Nanobody changes at a loop and strand of a phage-related protein

The binder covers a loop and the adjoining strand on its target, a phage-related protein from Enterobacterales. The loop presents leucine and proline, while the strand offers a tryptophan, polar side chains and backbone groups that can form hydrogen bonds.

Target sequence: MVIKDIDWRGSSLKDLRDFPTDARKRAGYELEQIQHGLPPTQWKSVSDWGAGVVEIKLDVFAGTFRVIYLAKFDEAIYILHCFAKKKQQTSPKDISIIKSRYAQIVRERHRRENEKGCY

Starting nanobody sequence: EVQLVESGGGLVQPGRSLTLSCAASGFTIGNNLSTWYRQAPGKQRELVAFIEGSRINYADSVKGRFTISRDNAKNSIYLQMNSLRPEDTALYYCAAAGRVSPGSNEYKLYWGQGTQVTVSS

Computed backbone of the complex, before any changes:
């Protein structure tokens, strides 16, 4: 069984570490499942923010939290953003962060492929 | 109403075979992840096998003896259990991913109630 590594983008690891203890423990469980190729307990497909982007729903006693990840590429599970959800709709700021980090990954992968093909 | 119903459990002698079935209603399994788990009395829940699309995986303890499969026409998943041993005695239950509601892009992992398998002489 191959276990995928986690690639934390921007401040995503720090943001997760700032979650209340129950949310942080729950996020750890869900990420371990995803590393083994299993689904999280509850998730939402949010392809409008990037092809293959998924939102983990973390509803715990301390509040409502979200972890946004991308697992379609073989090299890693990319964590794009971790945040507390204060309203029913995801804020424009959070969406902008997610889209920006998604675009950075795609550009990095394209640059890497172009460098391999320069010869 | 979303339901997952396991069947096919029972009391069997060591070395025999059983086929477990898990039928879904209220949602379509399709290519979404489906999983068999088992739990023996006083022990932690253990992953047995999963299938997602063409991707299949088994716990080491059942590899070569158990086979997971899916029949989309019957909206069901199966666990063929061969060469059963007393240590396979457990409550077996399935889990399958599905949409929270029709048309939603939100998914949840749904669980069955389980079917008992007892391997004893």
């Amino acid at each position: 069984m191959v276990i995928k590594d986690i690639d934390w983008r921007g401040s995503s690891l720090k943001d997760l570490r700032d979650f209340p203890t129950d949310a942080r423990k729950r996020a750890g469980y869900e990420l371990e499942q995803i590393q083994h190729g299993l689904p999280p307990t509850q998730w939402k497909s949010v392809s409008d923010w990037g092809a293959g982007v998924v939102e983990i729903k973390l509803d715990v006693f301390a509040g409502t939290f979200r972890v946004i990840y991308l697992a379609k590429f073989d090299e890693a599970i990319y964590i794009l953003h971790c945040f507390a959800k204060k309203k029913q709709q995801t804020s424009p700021k959070d969406i902008s962060i997610i889209k920006s980090r998604y675009a950075q990954i795609v550009r990095e992968r394209h640059r890497r492929e172009n460098e391999k093909g320069c010869y | 109403e979303v339901q997952l119903v396991e069947s096919g459990g029972g009391l069997v002698q060591p070395g025999r075979s059983l086929t477990l079935s898990c039928a879904a209603s209220g949602f379509t399994i399709g290519n979404n992840l489906s999983t068999w788990y088992r739990q023996a009395p006083g022990k932690q829940r253990e992953l047995v096998a999963f299938i997602e699309g063409s991707r299949i995986n088994y716990a080491d303890s059942v590899k070569g003896r158990f086979t997971i499969s899916r029949d989309n026409a019957k909206n069901s998943i199966y666990l063929q259990m061969n060469s059963l041993r007393p240590e396979d005695t457990a409550l077996y239950y399935c889990a399958a991913a599905g949409r929270v509601s029709p048309g939603s892009n939100e998914y949840k992992l749904y669980w069955g109630q389980g079917t008992q398998v007892t391997v004893s002489s």

All structures and effects here are computed predictions, plausible but not confirmed by measurement. Numbering runs sequentially along each chain and follows no antibody scheme.

At the start, binder residues N105, Y107 and L109 in CDR3 pair their backbones with target S45, W43 and T41, respectively, while binder L33 and F50 lie against the loop. Each variant is built on and compared with the reference, the best design so far, and its changes carry forward only if it becomes the new reference.

Q: What happens with F to Y at position 50, A to F at position 97 and E to D at position 106 together?

A: Predicted affinity falls. In the reference, F50 meets target L38, A97 meets target W43, and E106 forms a hydrogen bond to target Q42 and a salt bridge with target K57. The variant cannot be placed reliably, and no single change can be blamed.

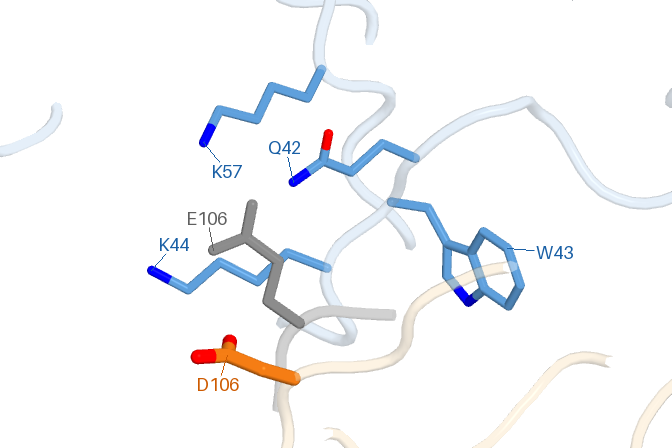
E to D at position 106 is overlaid on the reference pose near target Q42, W43, K44 and K57, with the old side chain gray, the new one orange and target residues blue. Throughout, dashed lines are the polar contacts of just the one model drawn; the discussion ignores those that don't recur across predictions.

Q: What does R to V at position 55 do?

A: It is expected to reduce affinity. This CDR2 arginine donates a hydrogen bond to the backbone of target G37, which a valine side chain cannot do. The variant's placement is uncertain, so that loss is only a possible cause.

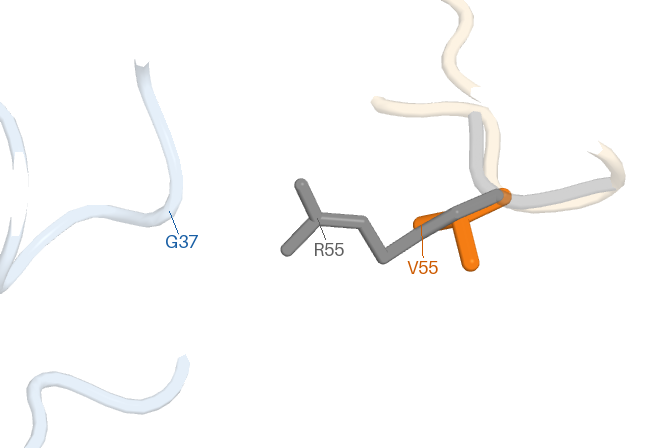
R to V at position 55 is overlaid on the reference pose beside target G37.

Q: How does K to P at position 108 fare?

A: Predicted affinity falls. K108 only grazes target T41, Q42 and W43, but it sits between CDR3 residues that pair with the strand. Proline may distort that backbone, although there is no dependable pose to show it.

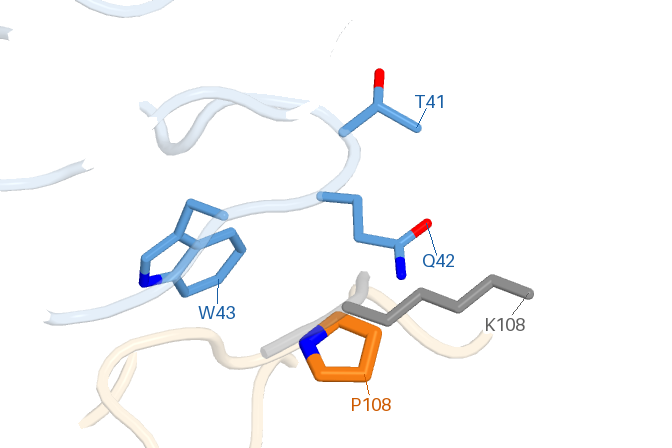
K to P at position 108 is overlaid on the reference pose near target T41, Q42 and W43.

Q: And K to Y at position 108?

A: Predicted affinity stays about the same. Tyrosine rests against target Q42, and binder Y37 and L109 gain packing with target L38 and T41, respectively. Binder F50 leaves L38 and binder R55 loses its bond to G37, so gains and losses may cancel.

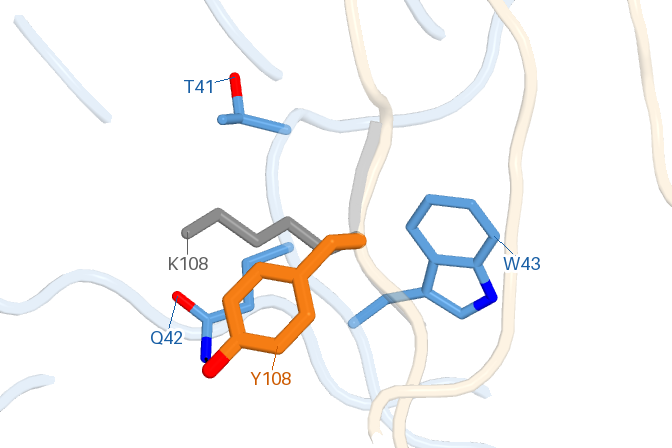
K to Y at position 108 appears with target T41, Q42 and W43.

Q: What follows from E to N at position 52?

A: The change is expected to reduce affinity. E52, in CDR2, has only marginal contact with target G37, and the variant has no reliable placement. The contacts do not explain this result.

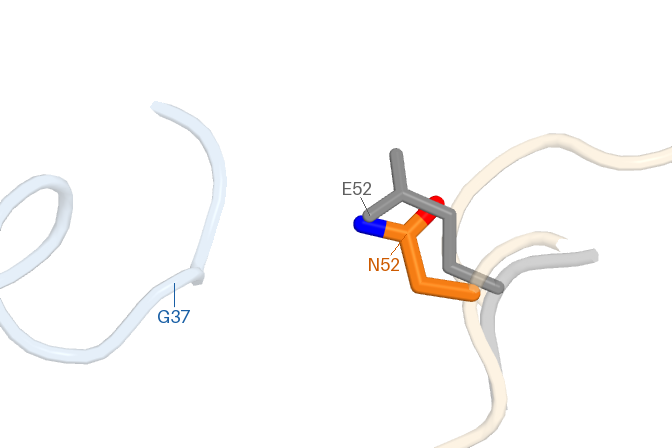
E to N at position 52 is overlaid on the reference pose beside target G37.

Q: What about E to V at position 106?

A: Expected affinity holds roughly level. Valine trades glutamate's hydrogen bond and salt bridge for packing against target Q42, K44 and K57, suggesting that the charge is dispensable. Binder Y37 again meets target L38, and binder R55 loses its bond.

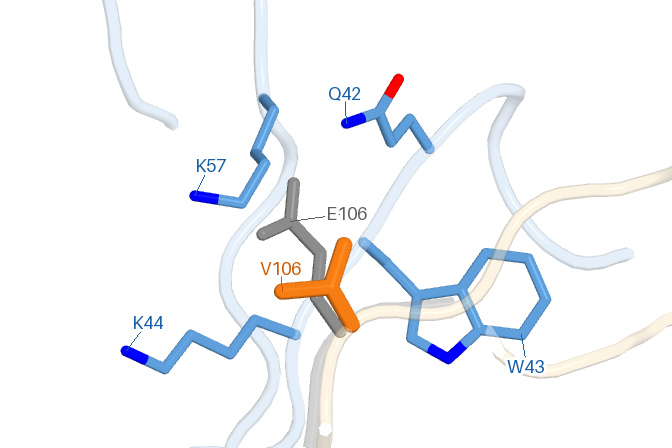
E to V at position 106 appears with target Q42, W43, K44 and K57.

Q: What is the effect of A to G at position 97?

A: Predicted affinity is essentially unchanged. Without its methyl group, this CDR3 residue hardly reaches target W43, and binder R55 and E106 lose their hydrogen bonds. New packing may compensate, as binder Y37, L47 and E106 meet target L38, M1 and K44, respectively.

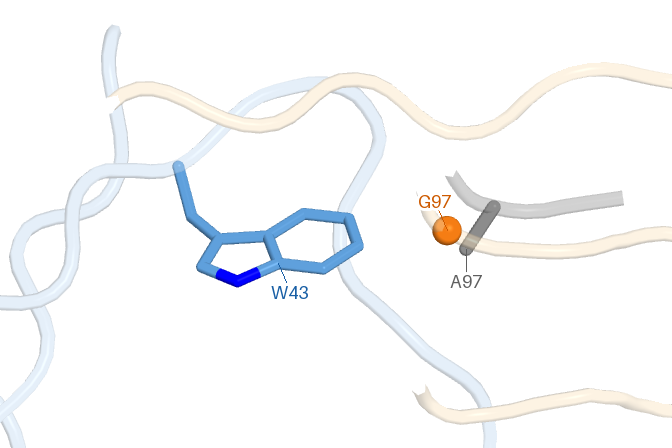
A to G at position 97 appears beside target W43.

Q: How do N to L at position 105, Y to W at position 107 and L to V at position 109 fare together?

A: They are expected to reduce affinity. All three original residues pair with the target's backbone, and the variant's pose is unresolved. The new side chains may fit poorly along the strand, but their effects cannot be separated.

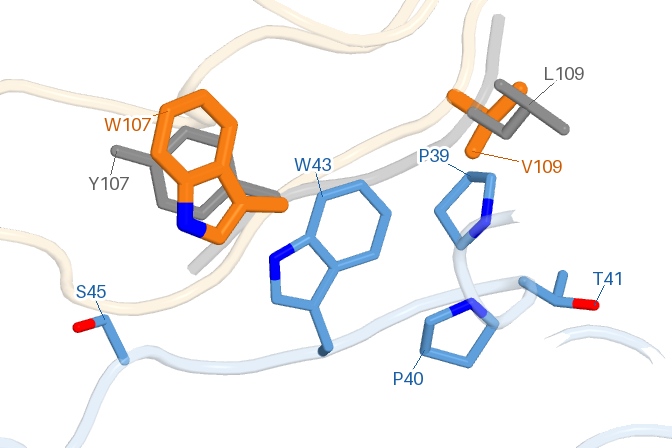
L to V at position 109 and Y to W at position 107 are overlaid on the reference pose near target P39, P40, T41, W43 and S45.

Q: What does N to W at position 105 do?

A: Predicted affinity falls. Asparagine lies against target K44 and S45 and hydrogen-bonds to the S45 backbone. Tryptophan may be too bulky for this polar spot, though its own contacts cannot be established.

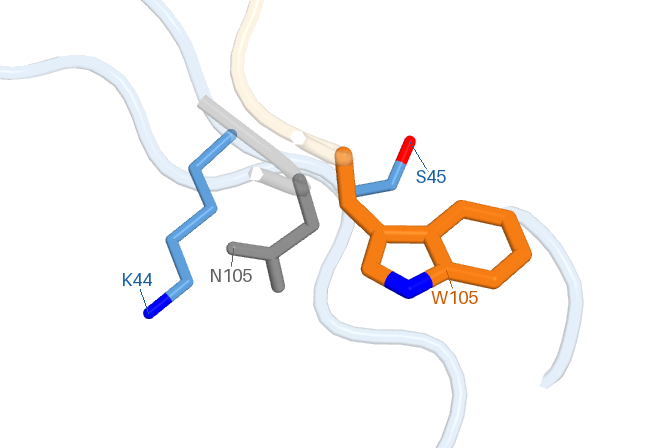
N to W at position 105 appears with target K44 and S45.

Q: And Y to I at position 107?

A: This change is expected to reduce affinity. Tyrosine both pairs with the backbone of target W43 and leans against that residue. The variant lacks a trustworthy pose, perhaps because a short, branched side chain cannot replace the broad ring.

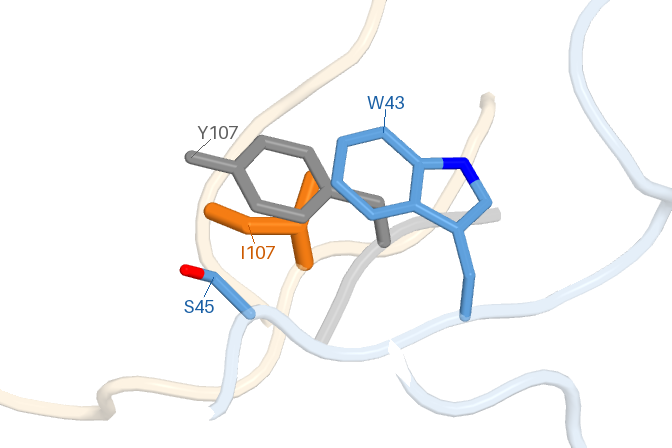
Y to I at position 107 appears with target W43 and S45.

Q: What happens with V to Q at position 100?

A: Predicted affinity rises, and this variant becomes the reference. The CDR3 valine only skims target Q42, whereas the longer glutamine lies against it and forms a hydrogen bond, a polar match that probably explains the gain. Binder Y37, L47 and E106 also gain packing with target L38, M1 and K44, respectively. Binder F50 leaves L38, and the bonds from R55 to target G37 and from E106 to Q42 disappear, so none of these seems essential.

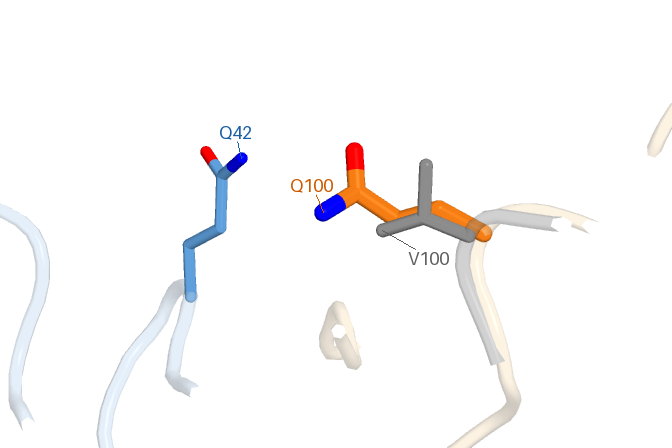
V to Q at position 100 appears beside target Q42.

Q: What about Y to K at position 107?

A: Predicted affinity falls sharply. Tyrosine's packing and backbone pairing with target W43 give way to an uncertain pose. A flexible, charged lysine is probably a poor substitute for the aromatic surface.

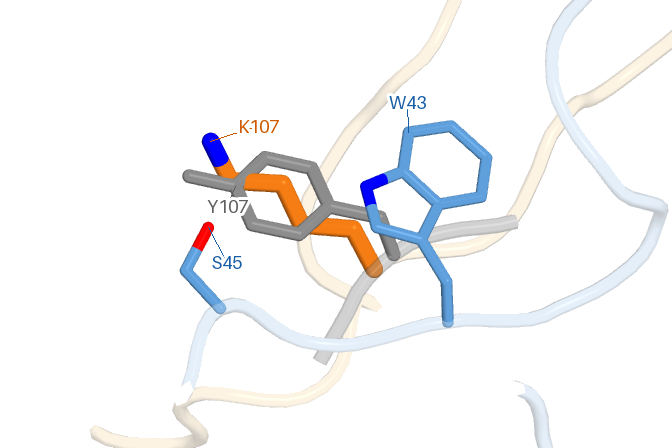
Y to K at position 107 appears with target W43 and S45.

Q: What follows from L to P at position 33, N to K at position 57 and L to I at position 109?

A: The combination is expected to reduce affinity greatly. In the reference, L33 in CDR1 meets target P39, N57 in CDR2 meets target M1, and L109 touches P39 while pairing with target T41. The variant cannot be positioned reliably. Proline may disturb CDR1, but its effect is not isolated.

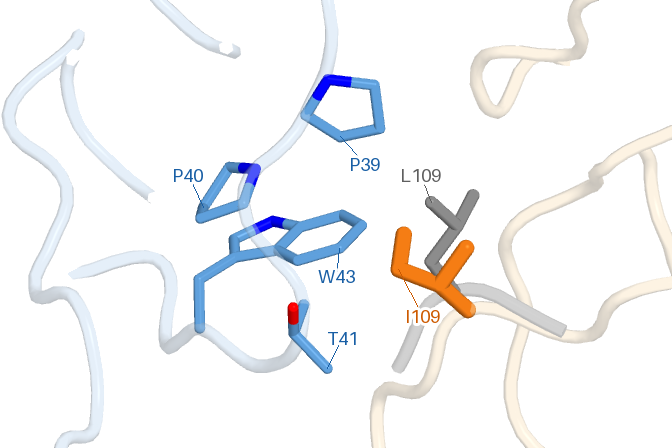
L to I at position 109 is overlaid on the reference pose near target P39, P40, T41 and W43.

Q: How does T to E at position 35 fare?

A: Predicted affinity falls steeply. T35, in CDR1, just brushes target L38. The variant's pose is uncertain, but a negative charge beside the nonpolar target L38 and P39 is plausibly costly.

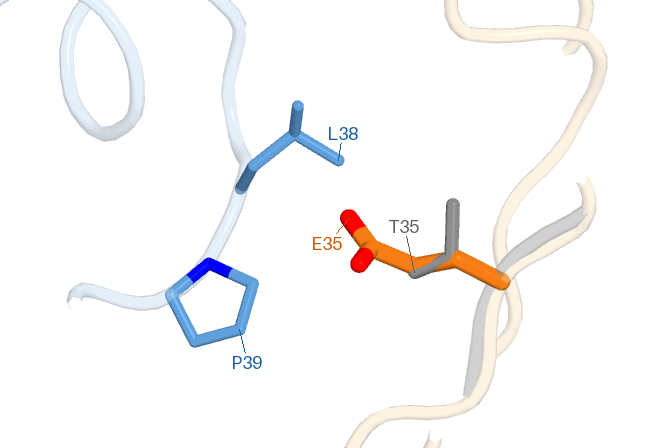
T to E at position 35 is overlaid on the reference pose near target L38 and P39.

Q: What does Y to L at position 58 do?

A: It makes little difference to predicted affinity. The CDR2 tyrosine scarcely reaches target M1, and leucine makes no consistent contact, as suits a peripheral position.

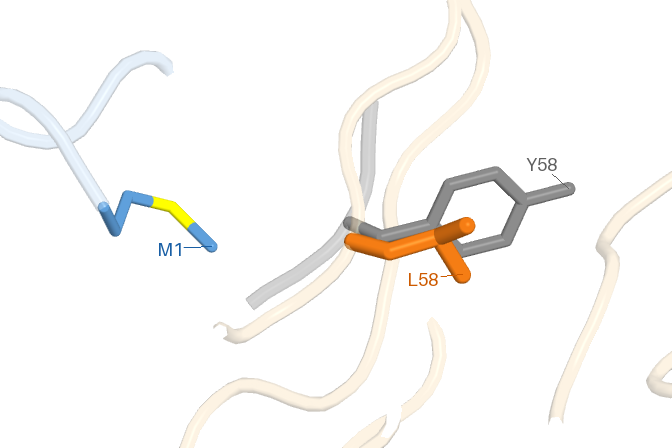
Y to L at position 58 appears with target M1.

Q: And L to F at position 33?

A: This change is expected to enhance affinity, and it joins Q100 in the new reference. Leucine contacts target P39, while phenylalanine spans both L38 and P39. The larger ring probably covers this hydrophobic patch more fully.

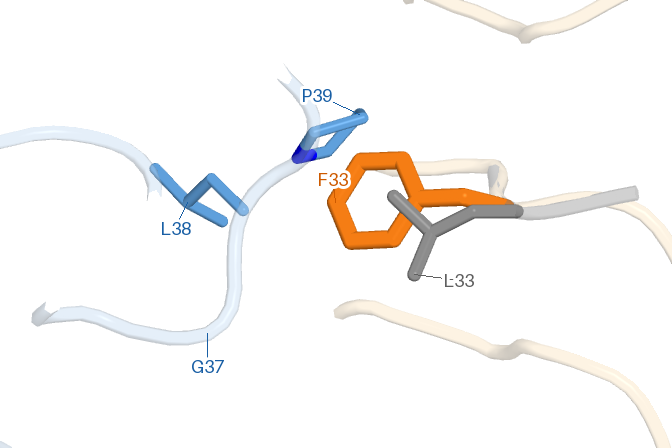
L to F at position 33 appears with target G37, L38 and P39.

Q: With F33 present, what does Y to K at position 107 do?

A: Predicted affinity falls. Lysine keeps the backbone pairing and packing with target W43, but binder N105 loses its hydrogen bonds to target S45. Tyrosine may therefore help hold the neighboring part of CDR3 against the strand.

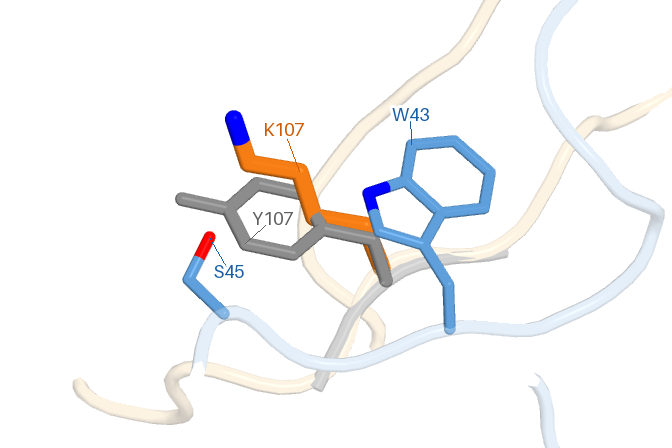
Y to K at position 107 is drawn beside target W43 and S45.

Q: What happens with T to L at position 35, A to V at position 97 and K to R at position 108?

A: Predicted affinity rises greatly, and all three changes are kept. L35 reaches target P39, where threonine has no stable contact in the reference. V97 retains alanine's contact with target W43 and adds P39. R108 replaces lysine's glancing contacts with a hydrogen bond to target Q42, and binder F50 returns to target L38. Fuller nonpolar packing and the added bond may both help, but no change can be credited alone.

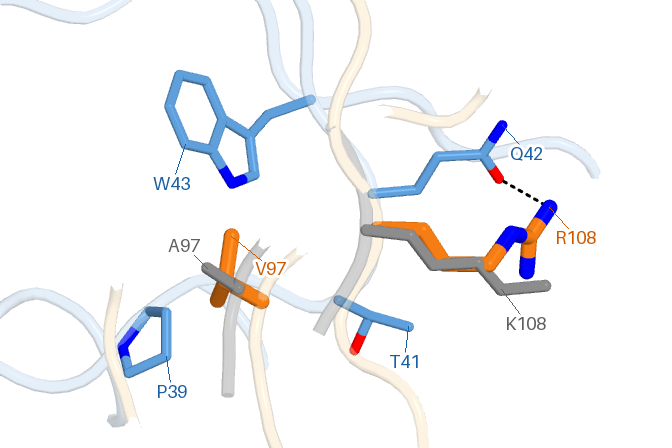
K to R at position 108 and A to V at position 97 appear with target P39, T41, Q42 and W43.

This variant is the best design overall, with predicted affinity far above that of the start. It carries F33, L35, V97, Q100 and R108.

Final sequence: EVQLVESGGGLVQPGRSLTLSCAASGFTIGNNFSLWYRQAPGKQRELVAFIEGSRINYADSVKGRFTISRDNAKNSIYLQMNSLRPEDTALYYCAAVGRQSPGSNEYRLYWGQGTQVTVSS

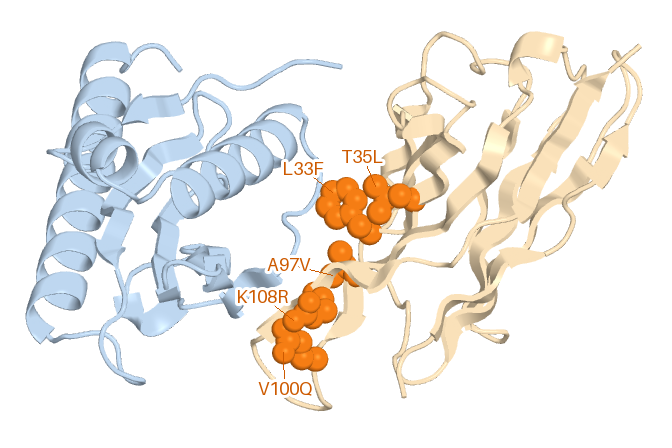
The whole final complex shows the target in pale blue and the binder in pale orange, with side chains that differ from the start as orange spheres.

Against this target, the predictions favor hydrophobic cover for L38, P39 and W43. The binder supplies it with an aromatic ring at position 33, supported by L47 and F50, and with aliphatic side chains at 35 and 97, which are favored as a set with R108. Along the strand, they favor backbone pairing through binder positions 105, 107 and 109, with asparagine at 105, tyrosine at 107 and leucine retained at 109. Target Q42 suits long hydrogen-bonding partners such as binder Q100 and R108, while position 106 accepts glutamate or valine.

The predictions disfavor glutamate at binder position 35, proline at 108, tryptophan at 105, and isoleucine or lysine at 107. For less clear reasons, they also disfavor asparagine at 52 and valine at 55.